The target was a PDZ domain-containing protein from Gammaproteobacteria. Its binding site consisted mostly of loops, bordered by strands and a stretch of helix, and the binder was a helical, 72-residue minibinder. All structures and binding effects described here were computed, not measured.

Target sequence: MSGSGGGSFGGGGVQEIACDRLSFETQLSSPKPSVVAGINVGDVLFVAIEQQLAAQVVVIKHGNQVAGGITSPKMSRLLECMRQGTQYQATVLSKAGGQVTIRISP

Starting binder: QEYEDHYKYLKQIYDQIKSKGAASKKKMRRKKRLLRRMKRYYKKFEKGKISEKELERIFNKLGYAFMNIPLN

Computed backbone of the complex, before any changes:
């Protein structure tokens, strides 16, 4: 698993999406049932970076309550854009079978 | 590039949990296995053995599984 060129992986190519155009869909990870019960399709939730247990993760919040985390191949760009001041929201697309699908967008 | 960064995001979560001893050995082994699989599939992609579309599907699946393994 050793990288080449000084990283864990090799790789390049950096035609980055502008922060105000970054959007993607994902599912809530480790959804909290008590929080999710109060969330409906179409709701707009907060996207934040928080210390969760032992690690910093990107979380989705309904009010001040964490509803779950997210992950995506877009995570590094999302974090970079958030650090630069772009605010993102999570729109609930569906709730089915214990899964909550959201769209992350500026 | 973005797949490397996705792996690194999950790897840093794994490393922080490990350093603080916050999760059981069983859960840490499951998370480690998922990271190892992501790295293996990325290498297959680099060798042209799978398409980018297939790599994206796999990374989304494995990343979701990683994040759903509870801490403690």
């Amino acid at each position: 698993m050793s990288g080449s060129g000084g990283g864990s992986f090799g790789g390049g190519g950096v035609q980055e999406i502008a922060c105000d155009r970054l959007s993607f869909e994902t599912q809530l990870s480790s959804p909290k049932p008590s929080v999710v019960a109060g969330i409906n399709v179409g709701d707009v939730l907060f996207v934040a970076i928080e210390q969760q247990l032992a690690a910093q993760v990107v979380v989705i919040k309904h009010g001040n309550q964490v509803a779950g985390g997210i992950t995506s191949p877009k995570m590094s760009r999302l974090l970079e854009c958030m650090r630069q001041g772009t605010q993102y929201q999570a729109t609930v697309l569906s709730k089915a079978g214990g899964q909550v699908t959201i769209r992350i967008s500026p | 590039q973005e797949y490397e960064d996705h792996y690194k995001y999950l790897k840093q979560i794994y490393d922080q949990i490990k350093s603080k001893g916050a999760a059981s050995k069983k859960k840490m082994r499951r998370k480690k296995r998922l990271l190892r699989r992501m790295k293996r599939y990325y290498k297959k992609f680099e060798k042209g053995k799978i398409s980018e579309k297939e790599l994206e599907r796999i990374f989304n699946k494995l990343g979701y599984a990683f994040m759903n393994i509870p801490l403690n």

The binder's first helix supplied most of the starting interface. Glu2, Tyr3 and His6 gathered around target Pro73, with Glu2 forming a salt bridge to target Lys74 and His6 a hydrogen bond to target Thr71. Tyr9 lay against target Met75 and Leu79, while Ile13, Gln16 and Lys20 followed the target segment from Ala54 to Val57. From the third helix, Tyr64, Met67 and Asn68 met the target around Ser29.

## Variant 1: Ile13 and Met67

This variant had alanine in place of Ile13 and isoleucine in place of Met67; its predicted classification was strongly affinity-reducing. Ile13 had rested against target Ala55 and Val57, and Met67 against target Ser29 and Thr71. The variant could not be placed reliably on the target. Shrinking one hydrophobic side chain and branching the other may both have hurt, but their effects could not be separated.

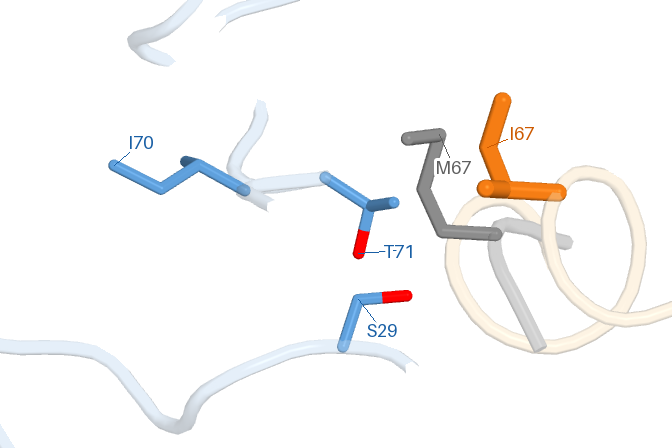
Isoleucine in place of Met67, with the old side chain in gray, the new one in orange and target Ser29, Ile70 and Thr71 in blue. Each close-up shows one of several predicted models, with close polar atoms joined by dashes; only those that persist from model to model count as bonds in the text.

## Variant 2: Glu4 and Leu10

Phenylalanine in place of Glu4, together with isoleucine in place of Leu10, appeared detrimental to predicted binding. Glu4 had made no lasting contact, and Leu10 had only grazed target Thr71. With no dependable model of the new complex, the cause remained open, although isoleucine generally suits a helix less well than leucine.

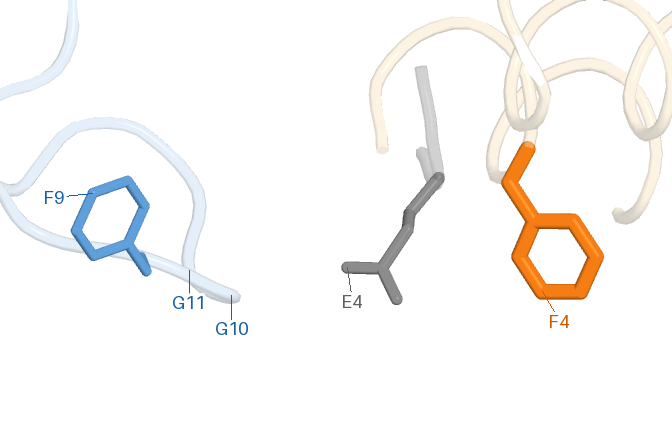
Phenylalanine in place of Glu4, with target Phe9, Gly10 and Gly11.

## Variant 3: Lys43

In terms of predicted binding, arginine in place of Lys43 was neither a gain nor a loss relative to the best design so far. Neither side chain engaged the target steadily from this second-helix position, and the positive charge was preserved.

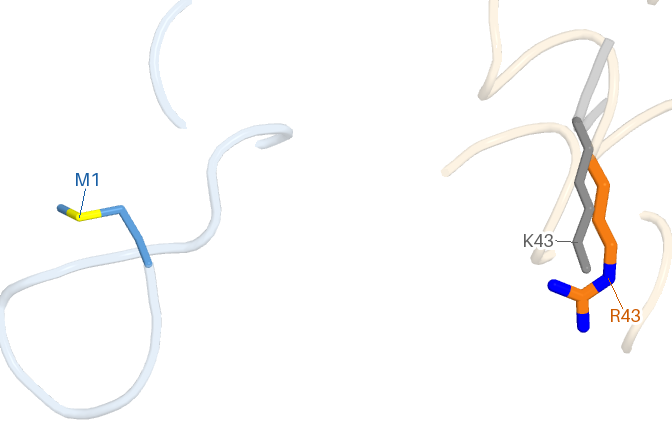
Arginine in place of Lys43, with target Met1.

## Variant 4: Leu71

Phenylalanine in place of Leu71 was computed to be affinity-neutral. Leucine, in the binder's terminal loop, had touched target Leu53, and the larger ring also reached Gln52 and Val57. However, binder Ile13 lost target Val57 and binder Met67 lost its packing against target Ser29, so gains and losses may have cancelled.

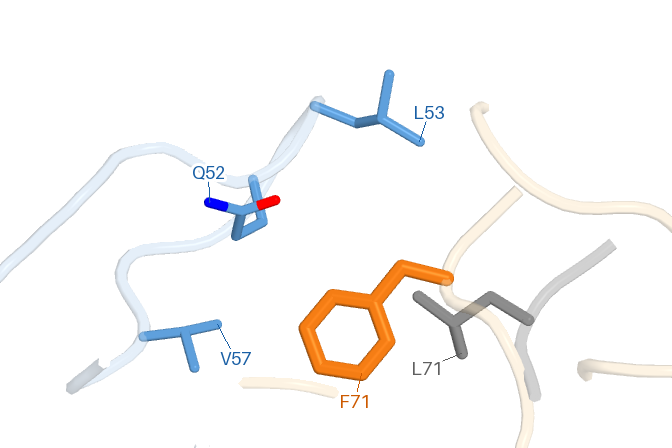
Phenylalanine in place of Leu71, with target Gln52, Leu53 and Val57.

## Variant 5: Gln12

Asparagine in place of Gln12 appeared inconsequential for modelled binding. This first-helix glutamine had only brushed target Gln56, and the shorter amide made no steady contact, so in this setting there was probably little to lose.

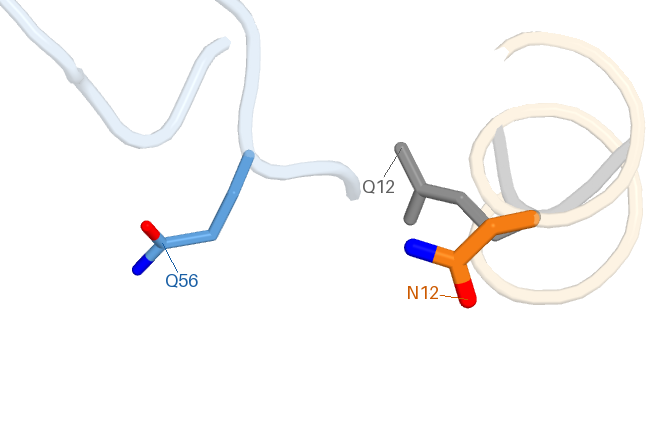
Asparagine in place of Gln12, with target Gln56.

## Variant 6: Asn60

For predicted binding, serine in place of Asn60 was a large step backward from the best design so far, which was still the starting sequence. Asn60, in the third helix, had scarcely reached target Pro73, and the variant had no trustworthy bound arrangement. So faint a contact did not explain the size of the loss.

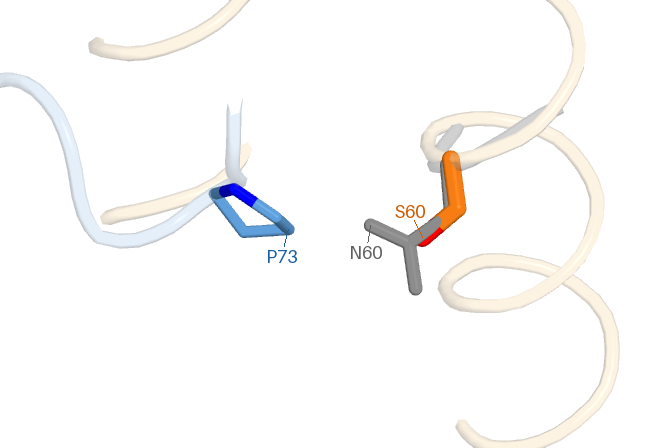
Serine in place of Asn60, overlaid on the earlier design's pose, with target Pro73.

## Variant 7: Gln16 and Tyr64

This variant had serine in place of Gln16 and leucine in place of Tyr64; its predicted classification was strongly affinity-enhancing. Gln16 had lain against target Ala55 and hydrogen-bonded to the backbone of Gln56. Serine bonded instead to the backbone of target Ala54 and touched both alanines. Leucine retained tyrosine's contacts with target Gln27 and Ser29.

Elsewhere, binder Gln12 gained target Ala55, while binder Lys20 left target Ala54 and, along with binder Ala22, met target Leu53. The short serine may have let this target loop settle closer, but neither substitution was tested alone. Both were carried forward.

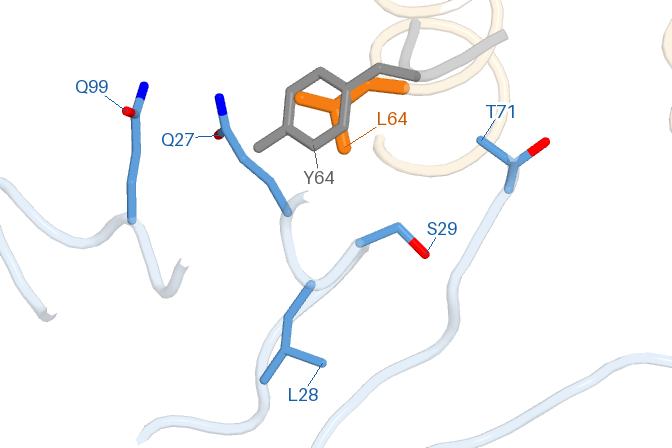
Leucine in place of Tyr64, with target Gln27, Leu28, Ser29, Thr71 and Gln99.

## Variant 8: Phe59

Leucine in place of Phe59 appeared detrimental to computed binding. The third-helix ring had just reached target Pro73, whereas leucine had no regular contact with the target. The larger side chain may have helped enclose the proline or brace the binder's helices.

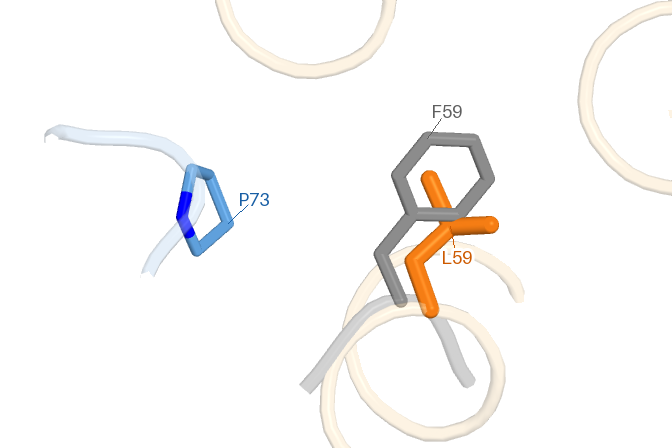
Leucine in place of Phe59, with target Pro73.

## Variant 9: Met67

In terms of expected binding, serine in place of Met67 fell far behind the best design so far. The backbone hydrogen bond to target Ser30 survived, but packing against Ser29 and Thr71 disappeared. Binder Tyr9 and Gln12 also lost hydrogen bonds to the target backbone. Methionine's long, flexible side chain probably filled a space that serine could not, helping to seat the whole binder.

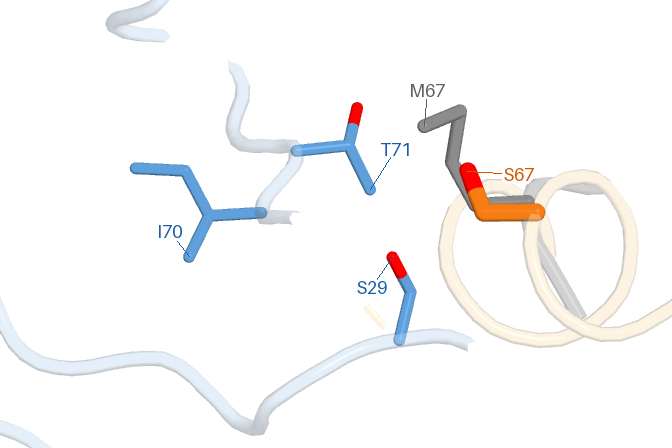
Serine in place of Met67, with target Ser29, Ile70 and Thr71.

## Variant 10: His6

Glutamine in place of His6 was predicted to be strongly affinity-reducing. Glutamine kept the hydrogen bond to target Thr71 and the contacts with Ser72 and Pro73, but lacked histidine's hydrogen bond to the Ser72 backbone. This suggested that the rigid imidazole ring served both polar partners in a way the flexible amide could not.

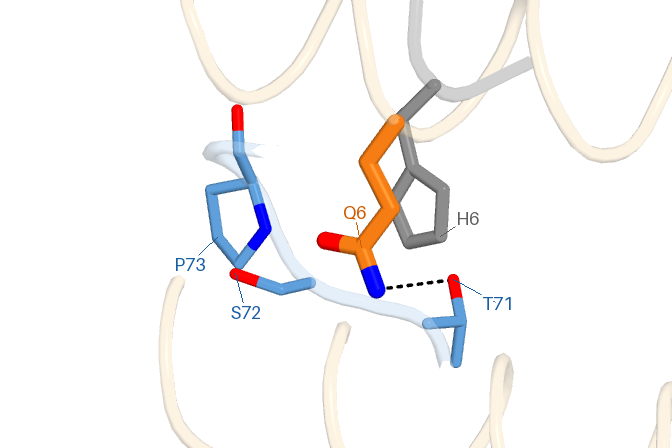
Glutamine in place of His6, with target Thr71, Ser72 and Pro73.

## Variant 11: Phe45 and Gly63

Serine in place of Phe45, with histidine in place of Gly63, appeared highly detrimental to predicted binding. Phe45, in the second helix, had had no steady target partner, and Gly63, in the third, had skimmed target Thr71. No reliable complex emerged. Histidine may have crowded the target loop, or losing phenylalanine may have loosened the binder's fold.

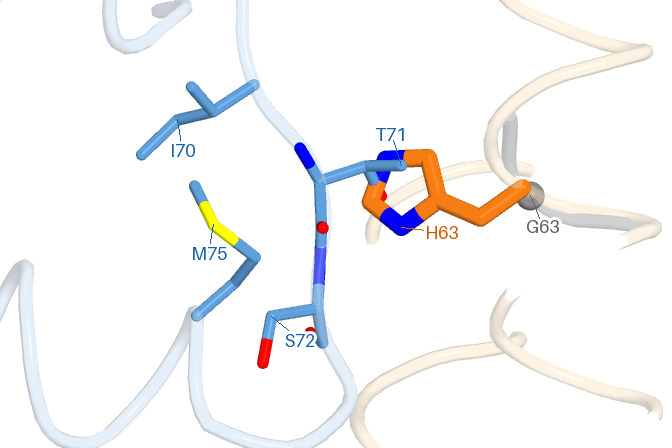
Histidine in place of Gly63, overlaid on the earlier design's pose, with target Ile70, Thr71, Ser72 and Met75.

## Variant 12: Glu2 and Leu10

For modelled binding, isoleucine in place of Glu2 plus serine in place of Leu10 was a major step backward from the best design so far. Position 2 still met target Pro73, but position 10 lost its light touch on target Thr71. Binder Tyr9 and Gln12 lost hydrogen bonds to the backbone of target Val58 and Gln56, although Ser16 gained one to that of target Leu53. Leucine may have supported the first helix, but the paired substitutions left the blame uncertain.

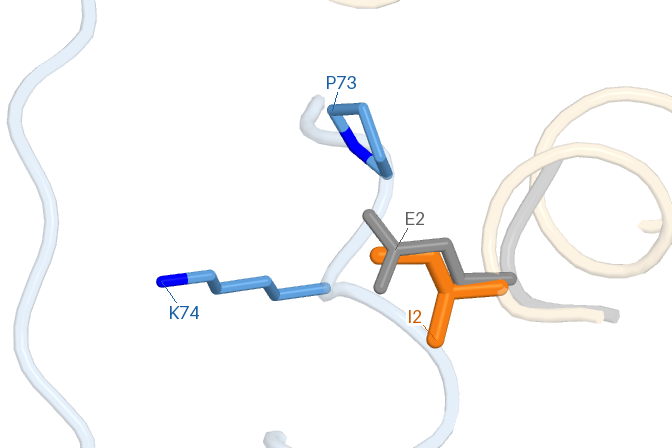
Isoleucine in place of Glu2, with target Pro73 and Lys74.

## Variant 13: Glu4 and Phe45

This variant had isoleucine in place of Glu4 and alanine in place of Phe45; its computed classification was affinity-reducing. In the best design so far, Glu4 lay against target Phe9, a contact that isoleucine lacked. Position 45 stayed off the interface, while binder Ser16 shifted its hydrogen bond from the backbone of target Ala54 to that of Leu53. Either the lost contact or altered packing within the binder could have been responsible.

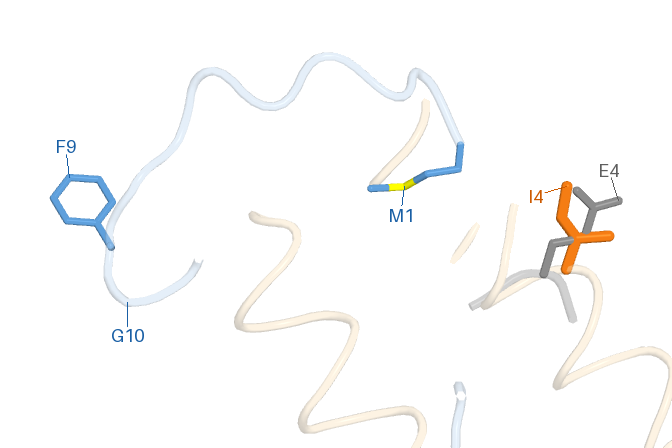
Isoleucine in place of Glu4, with target Met1, Phe9 and Gly10.

## Variant 14: Tyr3

Tryptophan in place of Tyr3 appeared severely detrimental to predicted binding. Both rings rested on target Pro73, so the contacts offered no explanation. The bulkier indole may have fitted less well among the binder side chains around the proline.

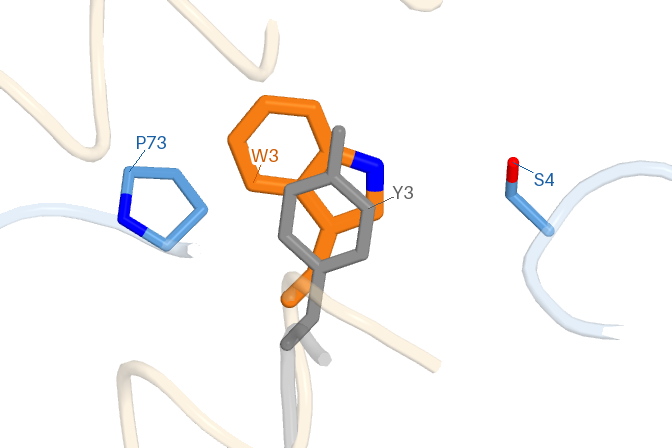
Tryptophan in place of Tyr3, with target Ser4 and Pro73.

## Variant 15: Glu56

In terms of predicted binding, aspartate in place of Glu56 was an improvement over the best design so far. Both acids only grazed target Pro73 from the third helix, but binder Asn60, a turn away, now packed against it. Shortening the side chain while keeping its charge may have allowed a closer approach. The substitution was kept.

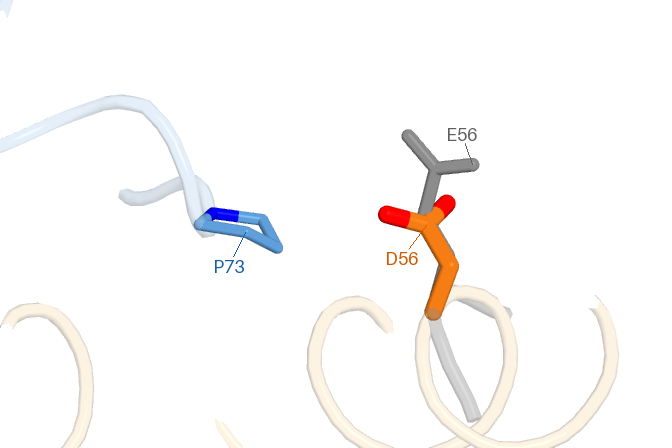
Aspartate in place of Glu56, with target Pro73.

## Variant 16: Gln12

Asparagine in place of Gln12, tried on the updated design, was predicted to be affinity-enhancing and was carried forward. Glutamine had lightly touched target Ala55 and Gln56, and asparagine brushed only Ala55, which did not explain the gain. Because the same substitution had been neutral earlier, its value seemed to depend on the intervening changes, perhaps on Ser16 one turn along the helix.

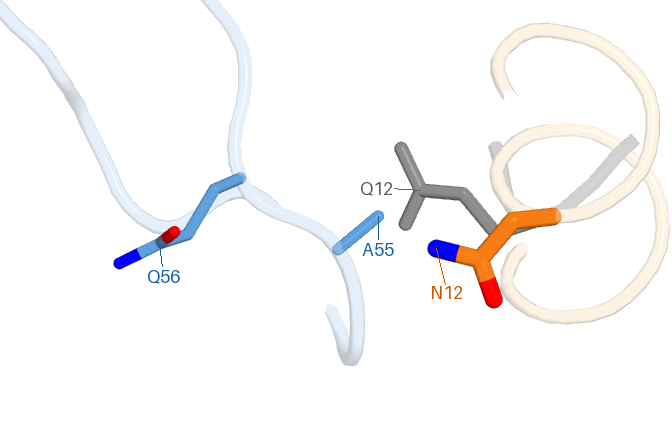
Asparagine in place of Gln12, with target Ala55 and Gln56.

## Variant 17: Ser16 and Lys20

Tyrosine in place of Ser16, with tryptophan in place of Lys20, appeared detrimental to modelled binding. Tyrosine covered target Ala54 and Ala55 but gave up serine's hydrogen bond to the Ala54 backbone. Tryptophan met target Leu53, as lysine had. The added aromatic bulk apparently did not compensate for the lost bond, though neither substitution was isolated.

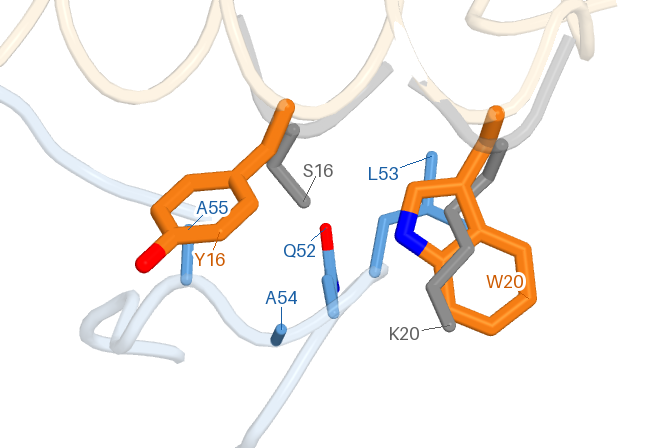
Tyrosine in place of Ser16 and tryptophan in place of Lys20, with target Gln52, Leu53, Ala54 and Ala55.

## Variant 18: Gln1 and Lys43

For predicted binding, asparagine in place of Gln1 together with arginine in place of Lys43 improved on the best design so far, and both were retained. Neither position had a steady target contact before or after, so the interface gave no reason. Asparagine often caps the start of a helix, and the arginine had been neutral alone, but that was in an earlier design and the credit stayed with the pair.

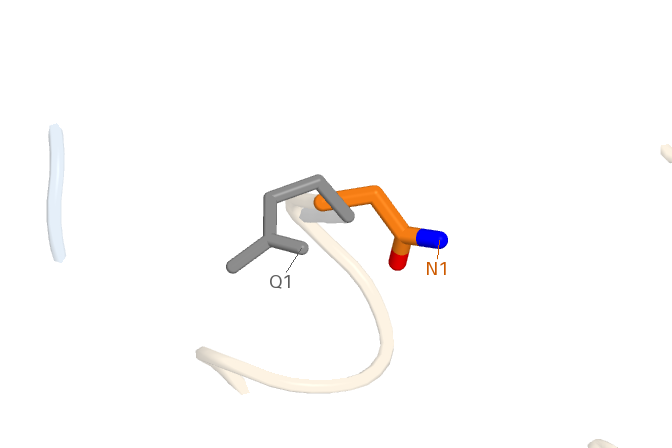
Asparagine in place of Gln1, with no target residue near enough to be drawn.

## The best design

Variant 18 was the best overall, with predicted binding far better than that of the start. It carried six substitutions, giving Asn1, Asn12, Ser16, Arg43, Asp56 and Leu64.

Final binder: NEYEDHYKYLKNIYDSIKSKGAASKKKMRRKKRLLRRMKRYYRKFEKGKISEKELDRIFNKLGLAFMNIPLN

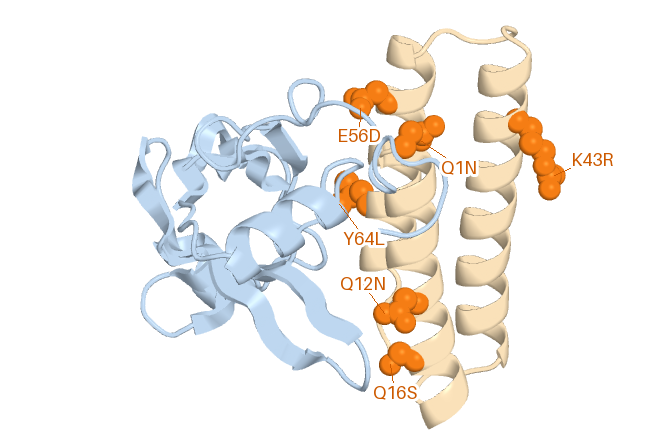
The final complex, with the target in pale blue, the binder in pale orange and the side chains that differ from the start as orange spheres.

## What the target wanted from a binder

Around target Thr71, Ser72 and Pro73, the predictions favored histidine at binder position 6 for its hydrogen bonds, and tyrosine over tryptophan at position 3. They also preferred Asp56, Phe59 and Asn60 on the binder's third helix, even though these touched the proline only lightly. Near target Ser29, they favored the long, hydrophobic Met67, while leucine sufficed at position 64.

Along the target loop containing Leu53 and Ala54, the favored designs offered a small hydrogen-bonding serine at position 16, with Asn12 nearby and Ile17, Lys20 and Ala22 around the target's leucine. Binder Tyr9 and Ile13 covered the hydrophobic target residues Met75, Leu79 and Val57, while binder Glu2 paired with target Lys74 and Asn68 bonded to the backbone of target Ser30. None of these last four binder residues was varied alone.

The predictions argued against shortening Met67 to serine or putting large aromatics at positions 16 and 20 together. Paired substitutions also suggested caution at Glu4, Leu10, Ile13, Phe45 and Gly63. Overall, they favored keeping the central contacts and selectively shortening side chains around them over adding bulk.